# Fitting a minibinder to a cyanobacterial DUF4325 protein

A tryptophan on one of the target's helices stands out at this site, with side chains from separate helices of the starting binder gathered around it. The target is a DUF4325 domain-containing protein from Cyanophyceae, possibly just one domain of it, and the binder has 92 residues.

Target sequence: MNVNVLTSSPAKSSDNNSIAIVIQEAIGKSRGLWEHEGQKIYDLMAPAFKSGKKVILSFEGLENITWSFVTKSVGQLYQWFPEEEIEAKLTLADIPPDQVEFIEEVVETKKAYLQDPEQFKKPMSDEELERLRQKNPGNPWLEMAGIFKDDPLFDDMLAYIEEYRRELDAELEEYDRQLDAEAEGK

Starting binder: SRLILEILFFMGVPEEIIDQVSQFLKLLPPEASAEEQIEVAQAVLEAQGYDVDNPGKAVKGDLTEDELEEDPKVQEALDRAQRGAISLPVVN

Structure prediction before any mutation:
Amino acid sequence: MNVNVLTSSPAKSSDNNSIAIVIQEAIGKSRGLWEHEGQKIYDLMAPAFKSGKKVILSFEGLENITWSFVTKSVGQLYQWFPEEEIEAKLTLADIPPDQVEFIEEVVETKKAYLQDPEQFKKPMSDEELERLRQKNPGNPWLEMAGIFKDDPLFDDMLAYIEEYRRELDAELEEYDRQLDAEAEGK
Amino acid sequence: SRLILEILFFMGVPEEIIDQVSQFLKLLPPEASAEEQIEVAQAVLEAQGYDVDNPGKAVKGDLTEDELEEDPKVQEALDRAQRGAISLPVVN
Repeated sequence: MNVNVLTSSPAKSSDNNSIAIVIQEAIGKSRGLWEHEGQKIYDLMAPAFKSGKKVILSFEGLENITWSFVTKSVGQLYQWFPEEEIEAKLTLADIPPDQVEFIEEVVETKKAYLQDPEQFKKPMSDEELERLRQKNPGNPWLEMAGIFKDDPLFDDMLAYIEEYRRELDAELEEYDRQLDAEAEGK
Repeated sequence: SRLILEILFFMGVPEEIIDQVSQFLKLLPPEASAEEQIEVAQAVLEAQGYDVDNPGKAVKGDLTEDELEEDPKVQEALDRAQRGAISLPVVN
């Protein structure tokens, strides 16, 4: 990963040419797990990049981060900004040493996905499933796998939970917009 | 992770809990193994009070996603799945 990584605290003040974003403060919690939390961080960084500013993204105080969070925050920059700009403007600060490799792997995987998305769309084959069954004899989960692969009731259930989740996500987005408007209003 | 959801459907797990498991599985690296995904699913079910060894006899739980993310076993399963993806060769 070619972005600047600092293991210690950077200068604490923003100036006209840079901003500092502390993830824990921005999301209000010590674990960055969900895509929507990563999106909040991306939404803070992107306007700064568009206005020509440098960004210091601080991991100070975080206990956990997930693949999904890092992909949707730092990784998403590579979808919309040239790599050279990201490398020149982004500094990742206060990353625990044992998490640096994880963050690097997430970013490199996102870059690889953007170059060749088709290699990342492979479902598990019947051969892979059978190999797992042979390696794990007597595992009830693996013995039941695939029973419903053409079952219309299962496909109906999948459609239901996708719509259910879509409705929940829409409610969360609307609630977040109302909170942001209240914070800016008046 | 269609495989995991098929198993939960067969077990008679309520659709809302199947959705919760699906959301936690989406946190994992795309190359997470079936075993790692099963461990995360099992941790979520255990937090909801399901007996992972006898899934047809589980008691329906009512924990929210926020409560599930605070569960120590869920946290450990997520951490193991993500460490495993870093430590293992990529499998296509």

That tryptophan is the target's Trp141. Every structure and binding effect here is computed, and none is measured. Each mutant carries substitutions in the binder and is compared with the incumbent, the best design so far.

## E35Q

The binder's Glu35, in helix 3, only grazes target Leu132 and Asn136. With glutamine there, predicted binding is essentially unchanged, and the starting design stays. Gln35 hydrogen-bonds to target Asn139, but the new bond brings no evident gain.

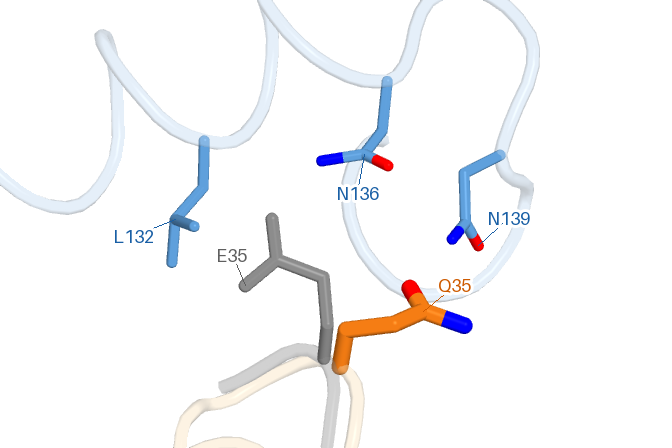
E35Q beside target Leu132, Asn136 and Asn139, with the old side chain gray, the new one orange and target residues blue. These views use one predicted model apiece and draw its polar contacts as dashes; the discussion ignores those that don't recur across predictions.

## L3I

In binder helix 1, Leu3 rests against target Leu129 and Ala145. Isoleucine leaves predicted affinity about level and is not kept. It retains Ala145 and trades Leu129 for the target's Met124, apparently an even exchange of hydrophobic partners.

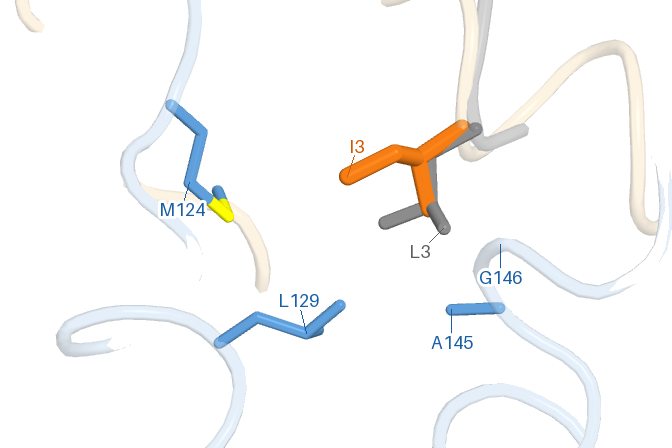
L3I with target Met124, Leu129, Ala145 and Gly146.

## D19L, Q23Y and I86M

Binder Asp19, in helix 2, lies against target Ile161 and Tyr164 and forms a salt bridge with Arg165. Nearby Gln23 touches target Trp34 and Arg165, while Ile86, in binder helix 5, meets target Phe102. The combined mutant is less likely to bind, by the model, and is dropped. Its placement on the target is too uncertain to read contacts from. Leucine cannot make the salt bridge, but no single substitution can be blamed.

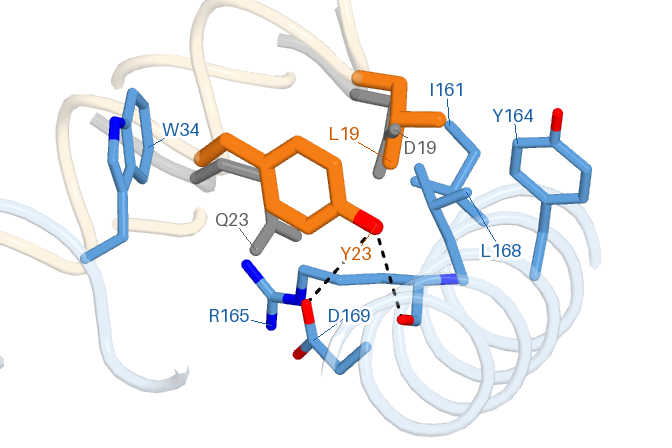
Q23Y and D19L near target Trp34, Ile161, Tyr164 and Arg165.

## Q75I

Gln75, in binder helix 5, leans on target Arg31. With isoleucine, predicted affinity increases greatly, and this mutant becomes the incumbent. Ile75 still touches Arg31, and a hydrophobic side chain may suit the nonpolar stem of that arginine. Elsewhere, binder Ile38 reaches target Leu142, and a like-charge approach between binder Glu31 and target Glu105 disappears. These modest shifts do not fully explain so large a gain.

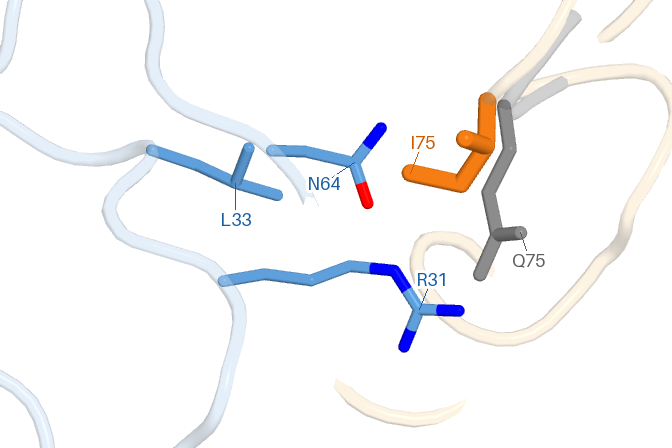
Q75I with target Arg31, Leu33 and Asn64.

## F9L

The ring of Phe9, in binder helix 1, sits among target Phe148, Leu153, Phe154 and Met157. The modelled interaction is about as strong with leucine, so phenylalanine stays. Leu9 holds only Phe154 and Met157, suggesting that the ring's full reach is dispensable.

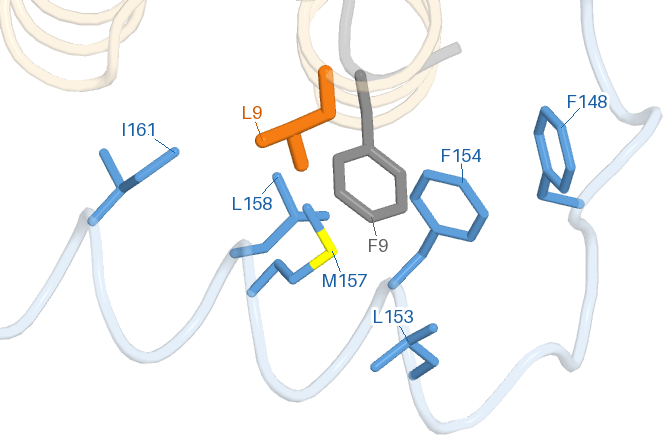
F9L among target Phe148, Leu153, Phe154 and Met157.

## Q23Y

Here tyrosine alone replaces the binder's Gln23, which lies against target Trp34 and Arg165. The modelled interface deteriorates sharply, and the mutant is discarded. Tyr23 keeps both partners, but binder Glu15 loses target Tyr160 and Ile161, and binder Glu16 loses target Tyr164. The bulky ring may push helix 2 out of position, which could also have contributed in the earlier mutant containing Q23Y.

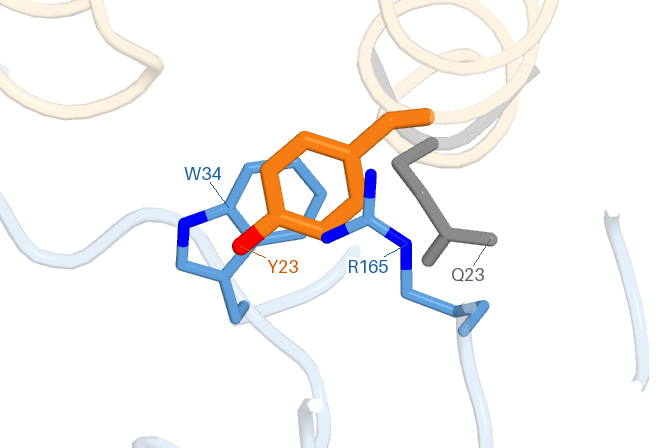
Q23Y with target Trp34 and Arg165.

## P29V

Pro29, in the binder loop after helix 2, touches target Trp67. Valine greatly reduces predicted binding and is rejected. Val29 still meets Trp67, but binder Gln82 loses its hydrogen bond to that tryptophan's backbone. Proline restricts backbone geometry, so it may hold the loop in a shape that nearby contacts depend on.

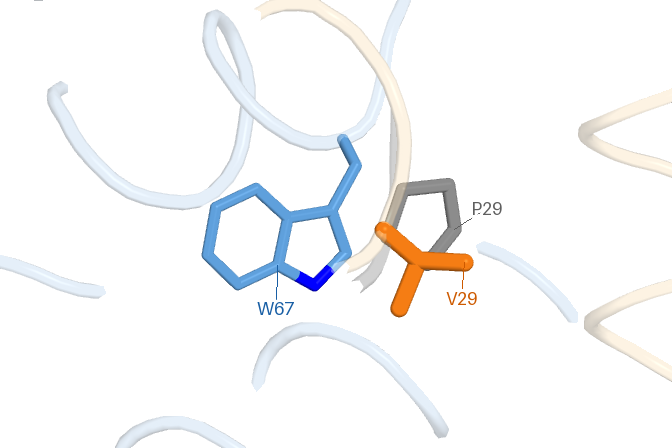
P29V against target Trp67.

## K26A

Lys26, in binder helix 2, hardly reaches target Ser68. Trimming it to alanine makes no appreciable difference to predicted affinity, and the incumbent stands. Ala26 is just as marginal, so the lysine probably contributes little.

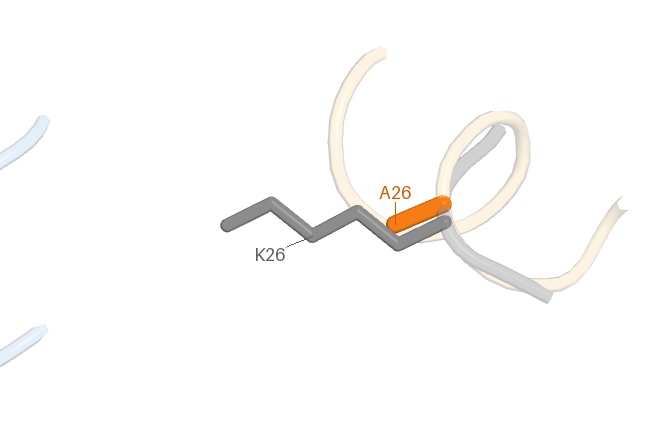
K26A, with no target residue close enough to be drawn.

## E31F, A34L and E65L

The binder's loop residue Glu31 brushes target Thr109, and its Ala34, in helix 3, scarcely meets target Met124 and Leu132. Binder Glu65, in helix 4, forms a salt bridge with target Arg165. With all three replaced, the modelled interaction gets stronger, and the set is carried forward.

Phe31 now nestles against target Trp67, Thr109 and Phe120, and Leu34 reaches target Met124 and Leu142. Leu65 gives up the salt bridge and makes only glancing contact. Filling underused hydrophobic surface plausibly outweighs that loss, though the credit belongs to the set as a whole.

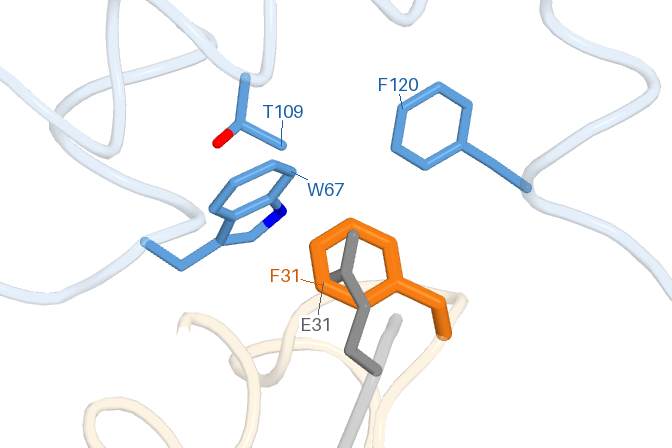
E31F with target Trp67, Thr109 and Phe120.

## R83F

Arg83, in binder helix 5, hydrogen-bonds to the backbone of target Asp98 and rests on Phe102. Phenylalanine leaves the design about equally likely to bind, by the model, and is not adopted. Phe83 touches target Gln99 and Phe102 without the hydrogen bond, while binder Phe31 slips off target Thr109 and Phe120. Gains and losses may cancel.

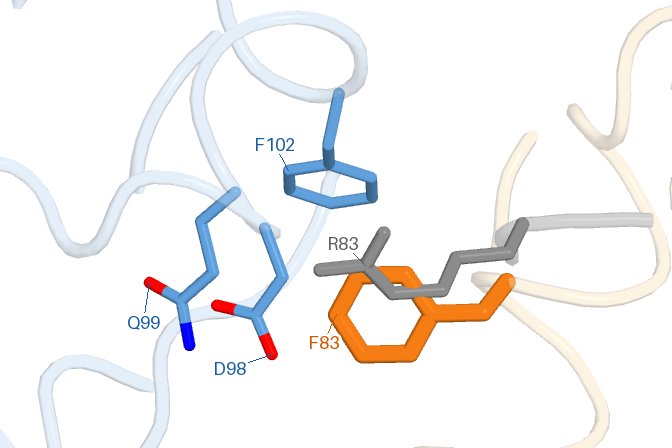
R83F with target Asp98, Gln99 and Phe102.

## F9Y, D19E and E35S

In the incumbent, Phe9 contacts target Phe148, Phe154 and Met157. Binder Asp19 meets target Ile161, Tyr164 and Arg165, and binder Glu35 skims target Leu132 and Asn136. Predicted binding is effectively unchanged by the three substitutions, and none is kept. Tyr9 and Glu19 preserve their predecessors' contacts, including the salt bridge, while Ser35 has no consistent partner. The likely reason is that the conservative changes retain the useful chemistry and position 35 has little to lose.

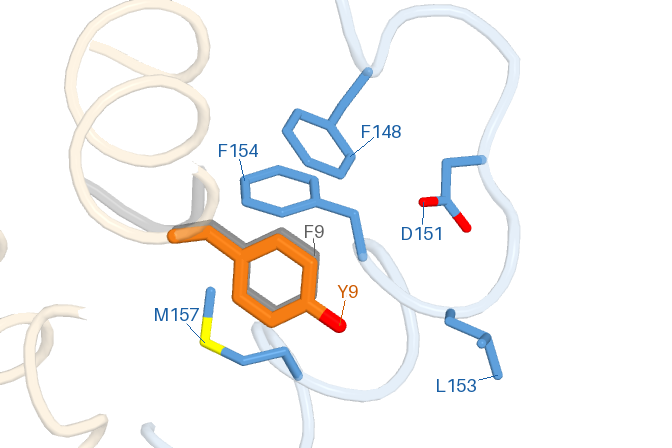
F9Y near target Phe148, Phe154 and Met157.

## E15L

Glu15, in binder helix 2, lies against target Met157 and Tyr160. Leucine improves predicted binding, giving a new incumbent. Leu15 contacts target Met157 and Ile161, a nonpolar surface that probably suits it better than a carboxylate, which is costly to strip of water. Binder Arg2 also gains a hydrogen bond to the backbone of target Phe148.

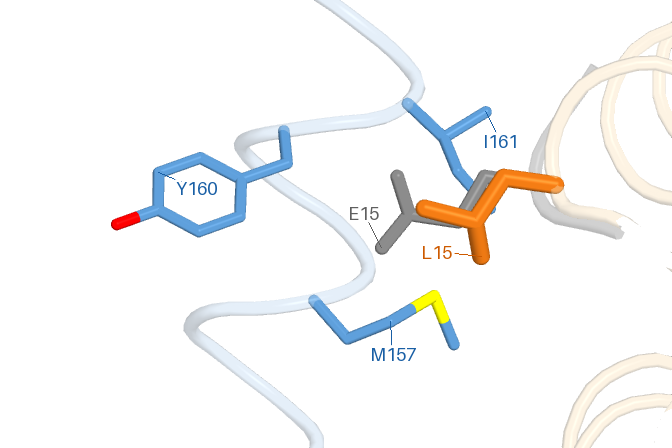
E15L with target Met157, Tyr160 and Ile161.

## P29M, F31I and E70Q

Binder Pro29 touches target Trp67, and binder Phe31 covers target Trp67, Thr109 and Phe120. In binder helix 4, Glu70 forms a salt bridge with target Arg31. Predicted affinity decreases steeply when all three change, so the incumbent remains. Met29 extends from Trp67 to target Phe102 and Glu105, but neither Ile31 nor Gln70 holds a stable contact. Losing the proline, the aromatic ring or the salt bridge could each matter, and this mutant cannot separate them.

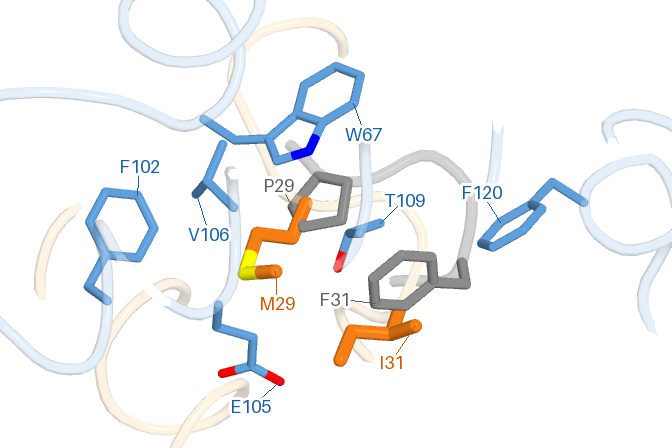
P29M and F31I near target Trp67, Phe102, Glu105, Thr109 and Phe120.

## E6N

Glu6, in binder helix 1, hydrogen-bonds to the backbone of target Gly146 and lies against Phe148 and Phe154. The modelled interface is neither better nor worse with asparagine, and glutamate stays. Asn6 keeps both rings and bonds to the backbone of Phe148 instead, suggesting that polarity matters more than charge here.

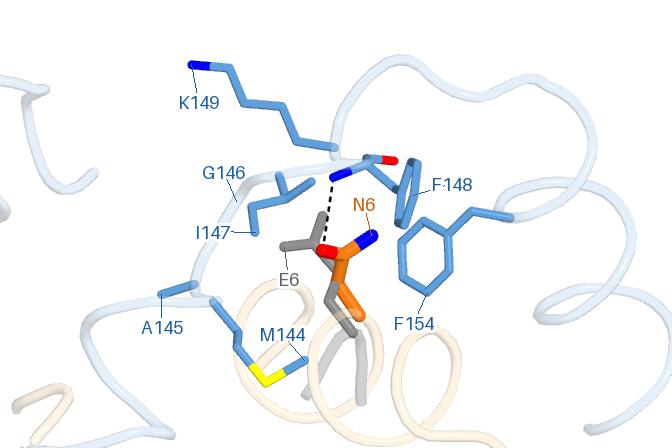
E6N beside target Gly146, Phe148 and Phe154.

## P29R

Arginine now replaces the binder's Pro29, next to target Trp67. The modelled interaction gets weaker, and proline is retained. Arg29 still touches Trp67, but binder Phe31 loses both that residue and target Thr109. As with valine and the methionine-containing mutant, contact with the tryptophan survives, which points toward loop shape as proline's likely contribution.

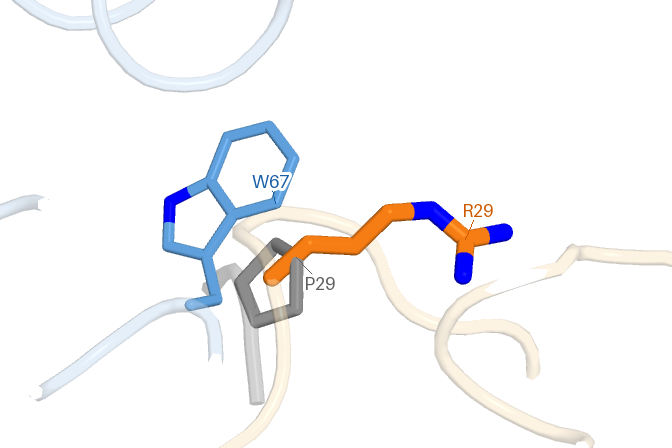
P29R against target Trp67.

## The resulting design

The best design carries E15L, E31F, A34L, E65L and Q75I. Its predicted binding is far better than that of the starting binder, and its interface is modelled with confidence.

Final binder: SRLILEILFFMGVPLEIIDQVSQFLKLLPPFASLEEQIEVAQAVLEAQGYDVDNPGKAVKGDLTLDELEEDPKVIEALDRAQRGAISLPVVN

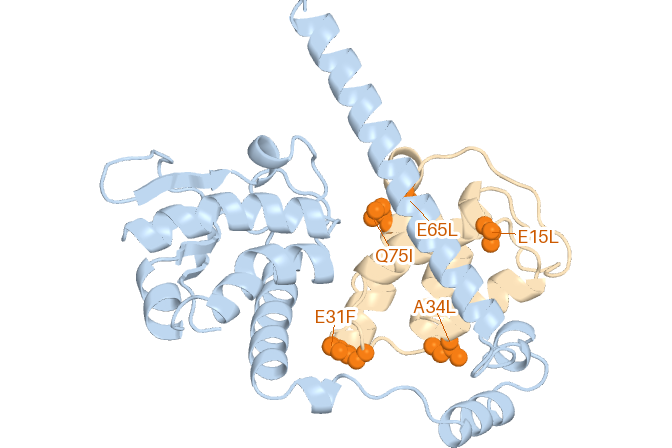
The final complex, with the target pale blue, the binder pale orange and side chains that differ from the start as orange spheres.

## What this target wants

The predictions favor hydrophobic side chains across a broad interface. Binder Ile7, Leu8, Met11, Ile38, Ala41 and Leu45 surround target Trp141, although none is varied here. The clearest gains come from isoleucine at binder position 75, which ends up against target Arg31, Leu33 and Asn64, and leucine at 15, against target Met157 and Ile161. Binder Phe31 beside target Trp67 and Leu34 beside target Met124 are favored as part of a set with Leu65.

Polar contacts accompany this packing. The final model pairs binder Asp19 with target Arg165, binder Glu70 with target Arg31, and binder Gln82 with the backbone of target Trp67, though their separate worth is untested. Binder position 9 accepts leucine or an aromatic ring, position 6 accepts glutamate or asparagine, and positions 3, 26, 35 and 83 tolerate the substitutions tried.

The predictions argue against replacing binder Pro29 or putting tyrosine in place of binder Gln23. In both places, a new side chain can keep the old partners while contacts made by other binder residues fall away.